The target is the peptide-methionine (S)-S-oxide reductase MsrA from Actinomycetes.

Target sequence: MFGTHHTTKLPPSEALPGRPGPLLDPSDRNAVFGTPLLGPYPEGSDVAEFGVDCFWGGEAQFWNLPGVWTTVAGFQGGHTPNPIADEILSHRTGHTEAVRVVYDPRETSYEELLVVFWRNENPTRRIDMRGHGRSAIFTRDSGQAARATASRDALQRELDRRRKDPITTEILSAEEFPFYPAELRHQQHLAGRRARA

Starting minibinder sequence: GLSEEDQKLFERLLKLLKQMRRIRKAEKEEKEEDDDEEDELLDIIDQVLAVHLAEQQGASPEAREALEKAVKEEIEEEKEEE

Folding the sequences together gives this model.
């Protein structure tokens, strides 16, 4: 009874209406890097976007990689534009928690970000298809789609050899499913721990 | 032996992997967590994706084989220290 587990996604017609503008202000900055959360991002940078179980830890995993310029915690994969976190928790937006990583491709490759992602998401975990903690890779072009798929297929082949459960991570188009930044209070939540001795 | 390009790629990827494994080990010790199934999955991921990453960056078959062997040795050394 408790913890209903859905095998199908929320229909668009059932999604909350959301709102027209972003929840962040253009002056809002990443607490770790001091960089603008909404951009503009540096010329020549790339962007990678991942659905995660929890975006607090999910964004922090990228902070120590060379070439990462900023991270943004947000919501992706659903229907409701510019959702707030309470709407996400109601499971009526279709979104999962997600992280945007802005990086210099001359210093860090997309494949290195994929390794970090795969290591920090249990790729075979059961996913509630209406839940807010779904594992996903949101690909921003055909190049990312091919590279993300290749990484999943390589991992899946070895998991199959070892008779492990199948990968449950979705690979989805970021063009079809745009990223929406979360409220400022959720950005770099784990950075507030730097006061510890 | 490996070409100069392959040697640099090998060393860079192995260093990255070792750093991530050290961070994970420290986090487990701080939280006093132990999950043998999660550890096994991470070992699989590291072995597969290190080689896959090298392949995507143009590593020779020899470099990929050398990296695969080095990753397995690192994992086995960690188990012997436990």
């Amino acid at each position: 009874m408790f913890g209903t587990h859905h095998t199908t996604k929320l229909p668009p017609s059932e999604a909350l209406p959301g709102r027209p503008g972003p929840l962040l202000d253009p002056s809002d900055r990443n607490a770790v890097f001091g960089t603008p959360l909404l951009g503009p991002y540096p010329e020549g940078s790339d962007v990678a976007e991942f659905g995660v179980d929890c975006f607090w830890g999910g964004e922090a995993q990228f902070w120590n990689l060379p070439g990462v310029w900023t991270t943004v915690a947000g919501f992706q994969g659903g229907h409701t534009p510019n959702p707030i976190a309470d709407e996400i928790l109601s499971h009526r937006t279709g979104h999962t928690e997600a992280v945007r990583v802005v990086y210099d491709p001359r210093e860090t490759s997309y494949e290195e970000l994929l390794v970090v992602f795969w290591r920090n998401e249990n790729p075979t975990r059961r996913i509630d298809m209406r839940g807010h903690g779904r594992s996903a890779i949101f690909t921003r072009d055909s190049g990312q789609a091919a590279r993300a798929t290749a990484s999943r297929d390589a991992l899946q082949r070895e998991l199959d050899r070892r008779r492990k459960d199948p990968i449950t991570t979705e690979i989805l188009s970021a063009e079809e499913f745009p990223f929406y930044p979360a409220e400022l209070r959720h950005q770099q939540h784990l950075a507030g721990r730097r006061a510890r001795a | 032996g490996l070409s100069e390009e392959d040697q640099k790629l090998f060393e860079r990827l192995l260093k990255l992997l070792k750093q991530m494994r050290r961070i994970r080990k420290a986090e487990k010790e701080e939280k006093e967590e132990d999950d043998d199934e999660e550890d096994e999955l991470l070992d699989i991921i590291d072995q597969v994706l290190a080689v896959h990453l090298a392949e995507q960056q143009g590593a020779s078959p020899e470099a990929r084989e050398a990296l695969e062997k080095a990753v397995k040795e690192e994992i086995e050394e960690e188990k012997e220290e436990e």

All structures and binding effects here are model predictions, so experiments might show something different.

The first trial makes two replacements in the binder, M20L and A50I. Met20, on helix 1, rests against the target's Val116 and Arg119, while Ala50, on helix 2, has no lasting contact. The modelled interaction gets stronger, and this design becomes the reference, the best so far and the basis for further replacements. Leu20 keeps both partners and Ile50 just reaches target Val115, which binder Leu49 leaves. Binder Gln19 also gains a hydrogen bond to the backbone of target Asn64. A better hydrophobic fit is plausible, though neither replacement can be credited alone.

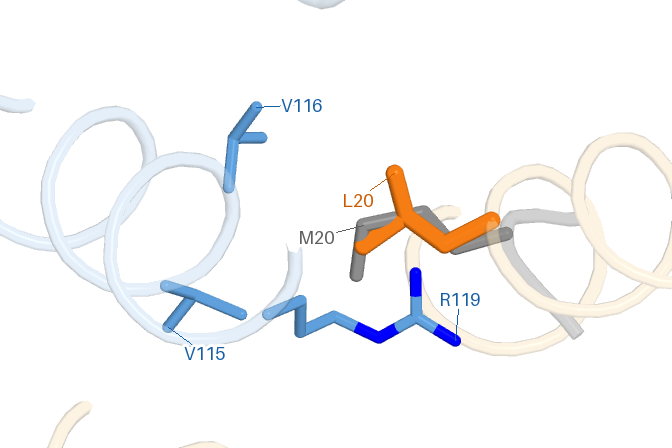
M20L beside target Val115, Val116 and Arg119, with the old side chain gray, the new one orange and target residues blue. Dashes in these pictures mark polar contacts in a single prediction; the text counts only contacts that most of the models share.

Next come L42N and L53A, both on helix 2. Leu42 lies against target Arg119, and Leu53 against Glu111 and Glu112. The pair strengthens the modelled interaction and is carried into the reference. Asn42 still meets Arg119 and Ala53 keeps only Glu111, but helix 1 gains packing: binder Arg12 and Leu13 against target Glu112, and binder Leu16 against target Val115. Less bulk at position 53 may let the neighbouring helix settle onto the target.

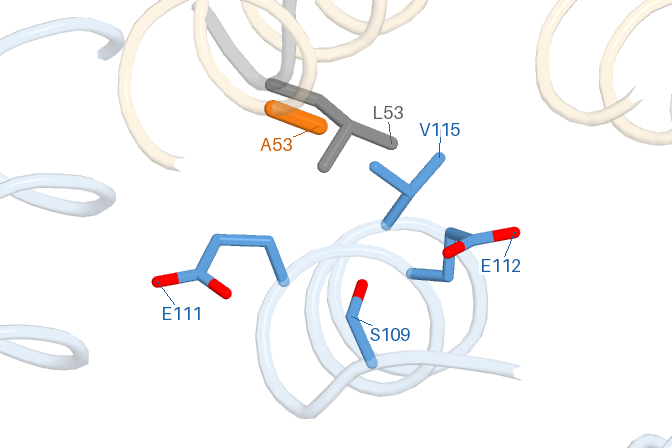
L53A with target Ser109, Glu111, Glu112 and Val115.

The third trial pairs R24G with V48I. Arg24 only grazes target Arg119, whereas Val48 sits against target Ala154 and Glu158. The modelled interaction is essentially unchanged, so the reference stays. Gly24 remains marginal, Ile48 keeps the same partners, and binder Glu40 picks up a salt bridge with target Arg162. Position 48 seems to have room for an extra carbon but little use for it.

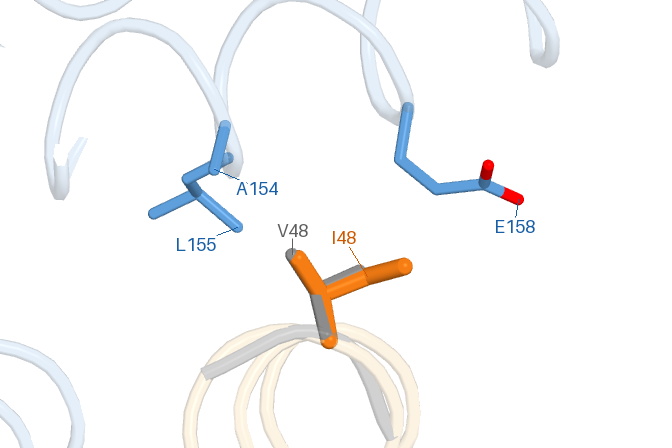
V48I near target Ala154, Leu155 and Glu158.

L20M and A53L restore two starting residues. In the reference, Leu20 leans on target Arg119 and makes a backbone hydrogen bond to it, and Ala53 touches target Glu111. Here the modelled interaction gets much weaker, and both replacements are dropped. Met20 spreads over target Val115, Val116 and Arg119 without that hydrogen bond, while Leu53 covers Glu111, Glu112 and Val115. Binder Arg12 loses its packing against Glu112, and binder Leu16 and Ile50 lose theirs against Val115. The restored side chains may be crowding out their neighbours, though this trial cannot divide the blame.

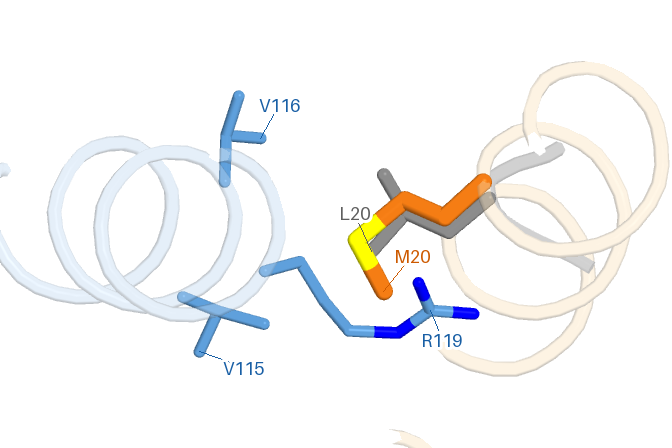
L20M with target Val115, Val116 and Arg119.

L16F and I45V alter one hydrophobic residue on each helix. Leu16 contacts target Glu112 and Val115, and Ile45 nestles among target Trp118, Arg119, Pro123 and Leu155. With the modelled interaction about level, neither is kept. Phe16 extends to target Leu65 and Val116 as well, and Val45 trades Pro123 for Val115. Binder Leu41 takes up Pro123, but binder Arg12 and Leu49 each lose some packing, so gains and losses may cancel.

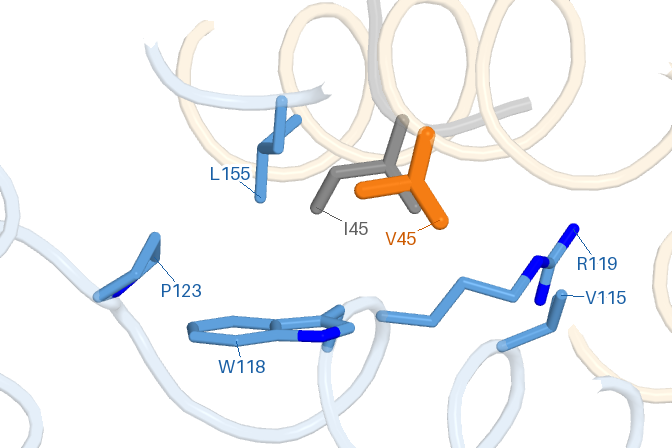
I45V among target Val115, Trp118, Arg119, Pro123 and Leu155.

The same positions then receive L16R and I45Y, replacing the leucine on target Glu112 and Val115 and the isoleucine beside target Trp118. This weakens the modelled interaction, and the reference stands. Arg16 forms a salt bridge with Glu112 and lies against target Leu65 and Pro66, leaving Val115. Tyr45 keeps the isoleucine's partners, but binder Asn42, Ile44 and Leu49 come away from target Arg119, Leu159 and Ser151, respectively. A charge at a partly hydrophobic site could be responsible, as could a large ring disturbing helix 2.

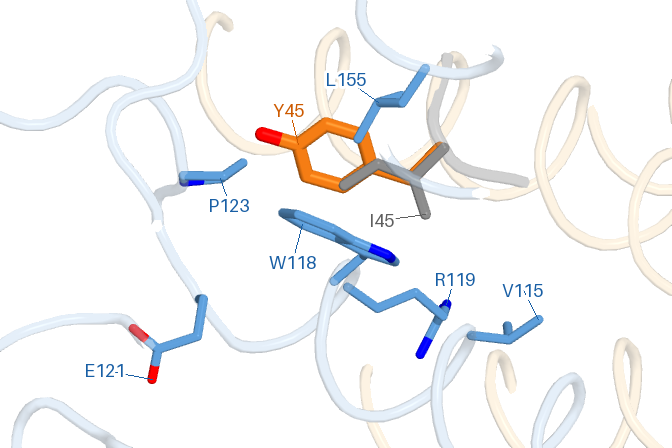
I45Y among target Val115, Trp118, Arg119, Glu121, Pro123 and Leu155.

In the trial of L41V and Q47W, both old residues make only glancing contact, Leu41 with target Asn122, Pro123, Thr124 and Leu159, and Gln47 with target Arg162. The modelled interaction comes out weaker, and the pair is set aside. Val41 settles against Pro123, while Trp47 still only brushes Arg162. These contacts do not explain the loss.

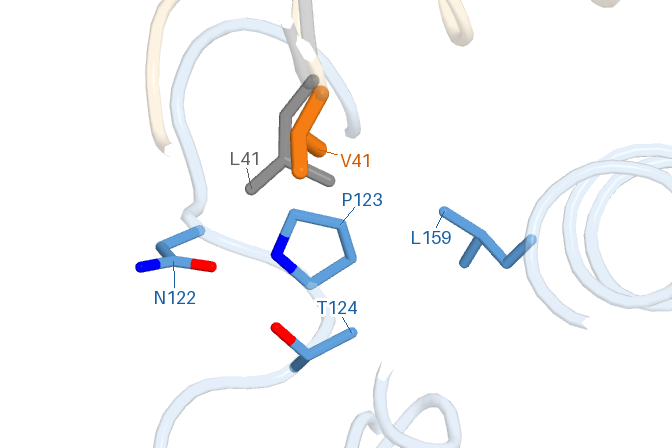
L41V beside target Asn122, Pro123, Thr124 and Leu159.

L20M appears again, now with V48A. Leu20 starts out against target Arg119, and Val48 against target Ala154 and Glu158. The modelled interaction holds steady, and the reference is retained. Met20 again spans target Val115, Val116 and Arg119, Ala48 meets Leu155 and Glu158, and binder Ile44 and Gln47 gain contacts with target Lys164 and Arg162, respectively. Unless V48A is compensating, methionine is tolerated at position 20, which points to Leu53 as the main cause of the large loss in the fourth trial.

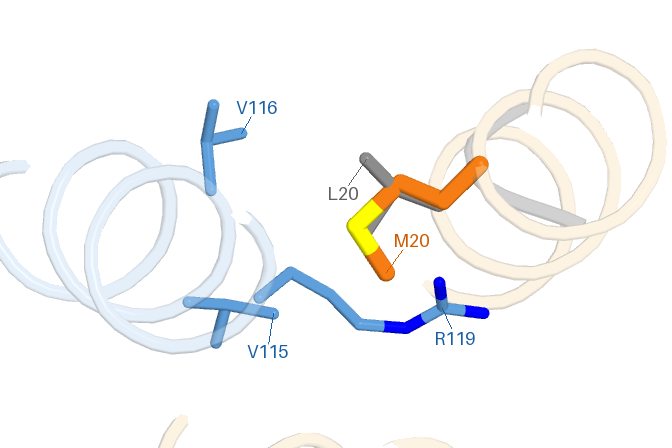
L20M alongside target Val115, Val116 and Arg119.

L20T and R21T put adjacent threonines on helix 1. Leu20 has its packing and backbone hydrogen bond with target Arg119, and Arg21 holds a like charge near that same arginine. The result is a weaker modelled interaction, so neither goes forward. Thr20 hydrogen-bonds to Arg119 but no longer packs against it, Thr21 hardly reaches it, and binder Arg24 now brings its own positive charge close. Packing thus seems to be lost without relieving the repulsion, and threonine's modest helix propensity may add to the cost.

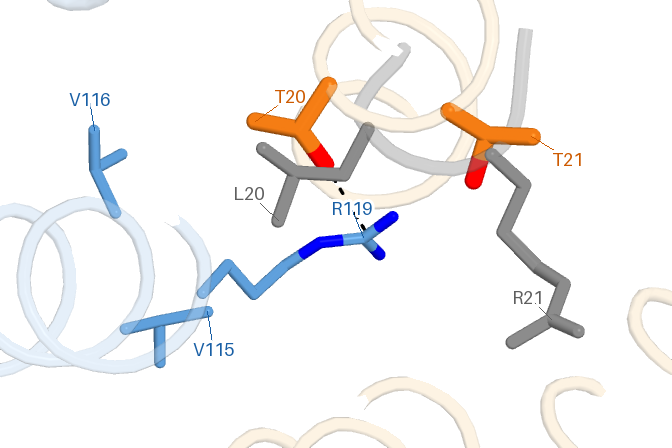
L20T and R21T near target Val115, Val116 and Arg119.

R12N and D46W replace two charged residues. Arg12 lies along target Glu112 and Asp46 along target Arg119, each forming a salt bridge. The modelled interaction weakens, and the reference keeps both charges. Asn12 scarcely touches Glu112, and Trp46 rests on Arg119 with no charge to offer. Binder Glu27 pairs with Arg119 instead and binder Arg21 is no longer close to it, but apparently this does not make up for the original bridges. Which of them matters more is unresolved.

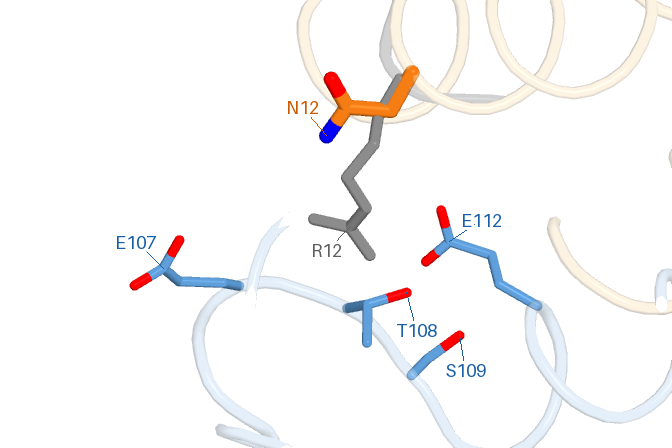
R12N with target Glu107, Thr108, Ser109 and Glu112.

Another trial combines L41M and A53V. Leu41 skims the target's Pro123 loop and Leu159, and Ala53 touches target Glu111. There is no appreciable change in the modelled interaction, and the pair is not adopted. Met41 packs against Pro123 and Leu159, Val53 adds target Glu112, and binder Gln57 hydrogen-bonds to Glu111. Binder Arg12, Leu16 and Ile45 each give up some packing, so the larger side chains may mostly be taking over surface already in use.

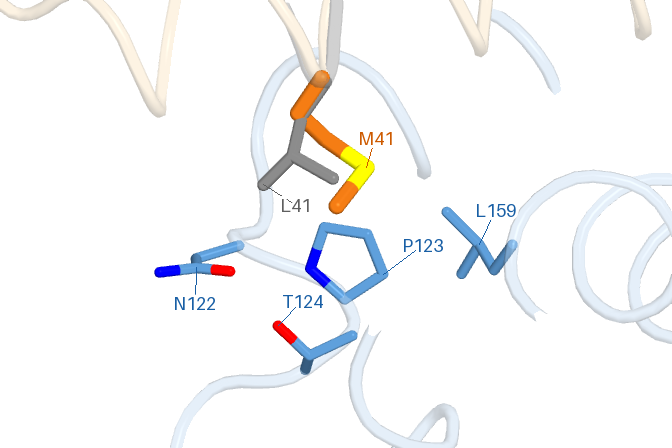
L41M beside target Asn122, Pro123, Thr124 and Leu159.

Q19D and L49F follow. Gln19 lightly touches target Asn64 and Leu65, while Leu49 is seated against target Trp118, Ser151 and Leu155. Together the replacements make the modelled interaction weaker and are discarded. Asp19 has no persistent contact. Phe49 keeps the leucine's partners and adds target Val115, which binder Ile50 loses. The ring may be too bulky here, although the new negative charge at position 19 could also contribute.

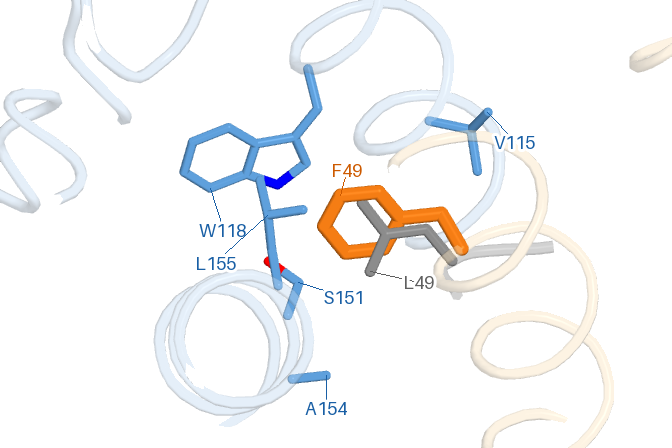
L49F among target Val115, Trp118, Ser151, Ala154 and Leu155.

D36E and N42L change Asp36, which makes no regular contact with the target, and Asn42, which lies against target Arg119. The modelled interaction stays about where it was, and the reference is unchanged. Glu36 remains unengaged, Leu42 meets Arg119, and binder Leu16 shifts from target Val115 to Leu65. Since restoring this leucine seems to cost little, L53A probably supplied most of the gain in the second trial.

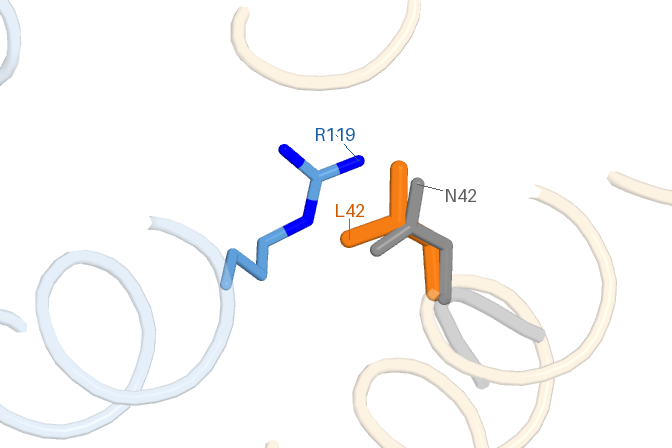
N42L next to target Arg119.

I45V is then tried with A53T. Ile45 sits among target Trp118, Arg119, Pro123 and Leu155, and Ala53 against target Glu111. The modelled interaction is neither clearly stronger nor weaker, leaving the reference in place. Val45 loses Pro123, Thr53 keeps Glu111, and binder Gln57 moves its hydrogen bond from target Ser109 to Glu111. Binder Ile50 also leaves target Val115. Both positions appear to accept a compact branched side chain.

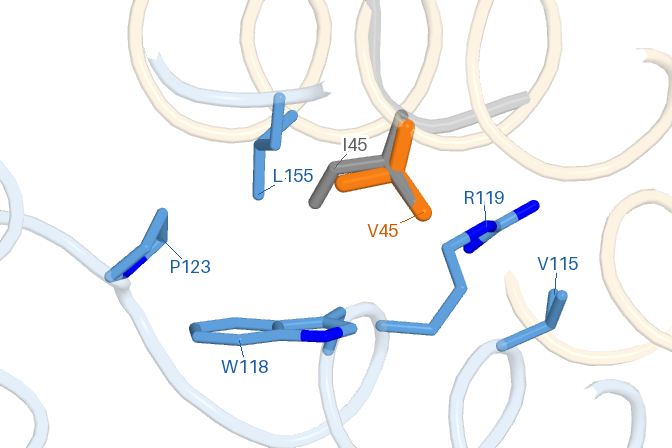
I45V with target Val115, Trp118, Arg119, Pro123 and Leu155.

With E40D and V48T, the residues replaced are Glu40, salt-bridged to target Lys164, and Val48, against target Ala154 and Glu158. Little happens to the modelled interaction, and neither is retained. Asp40 preserves the bridge despite its shorter reach, Thr48 keeps only Ala154, and binder Ile44 gains contact with Lys164. Charge may matter more than length at position 40, and position 48 seems to tolerate a hydroxyl.

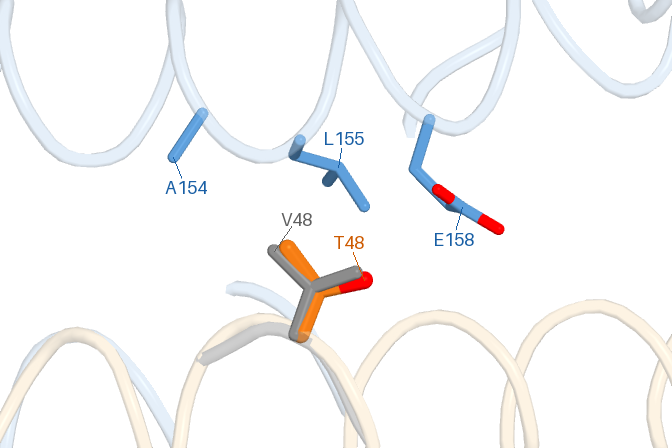
V48T near target Ala154, Leu155 and Glu158.

Q19H and Q47N replace two glutamines, Gln19 grazing target Asn64 and Leu65, and Gln47 grazing target Arg162. The modelled interaction is much the same, so the reference remains. His19 brushes target Gln61 as well as the previous partners, and Asn47 falls out of steady contact. Both sites are probably too peripheral for such mild changes to register.

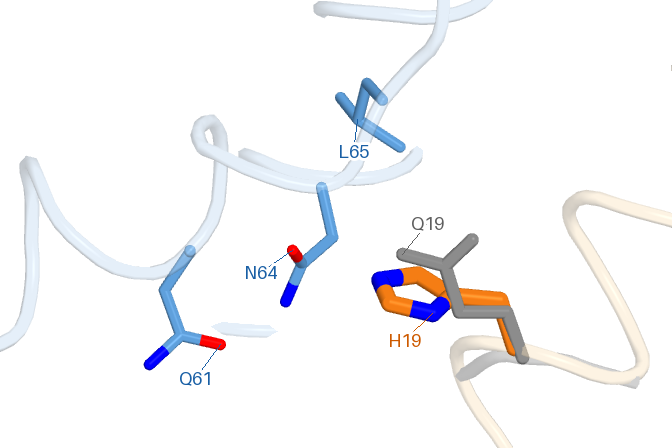
Q19H beside target Gln61, Asn64 and Leu65.

The best design overall is the reference from the second trial, carrying M20L, A50I, L42N and L53A. Its modelled interaction is much stronger than that of the starting design, and its interface is predicted with confidence.

Final sequence: GLSEEDQKLFERLLKLLKQLRRIRKAEKEEKEEDDDEEDELNDIIDQVLIVHAAEQQGASPEAREALEKAVKEEIEEEKEEE

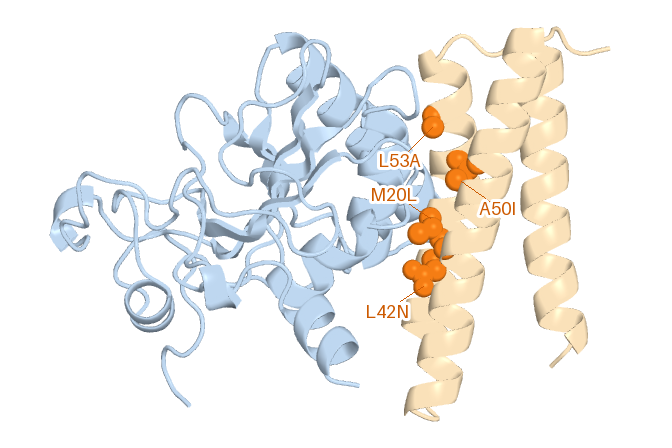
The whole final complex, with the target pale blue, the binder pale orange and the side chains that differ from the start as orange spheres.

Against this target, the predictions favor an aliphatic core flanked by complementary charges. On binder helix 2, Ile45 and Leu49 cover the target's Trp118 and Leu155, with binder Ile44 on target Leu159 and binder His52 on target Ala150, Ser151 and Ala154. Binder Leu16 and Ile50 share target Val115, and position 20 suits leucine, or probably methionine, against target Arg119. The charges to keep are binder Arg12 opposite target Glu112, binder Asp46 opposite target Arg119, and an acid at position 40 opposite target Lys164. Binder position 53 is best kept small: alanine serves, valine and threonine appear tolerated, and leucine seems to crowd the helix 1 contacts. Positions 42 and 48 are more permissive.

The predictions disfavor pairs of replacements that remove the salt bridges at binder positions 12 and 46, put arginine at 16 and tyrosine at 45, or put threonines at 20 and 21. Phe49 with Asp19, and Trp47 with Val41, also weaken the modelled interaction. Because every replacement came with a partner, the preference at any single position remains an inference.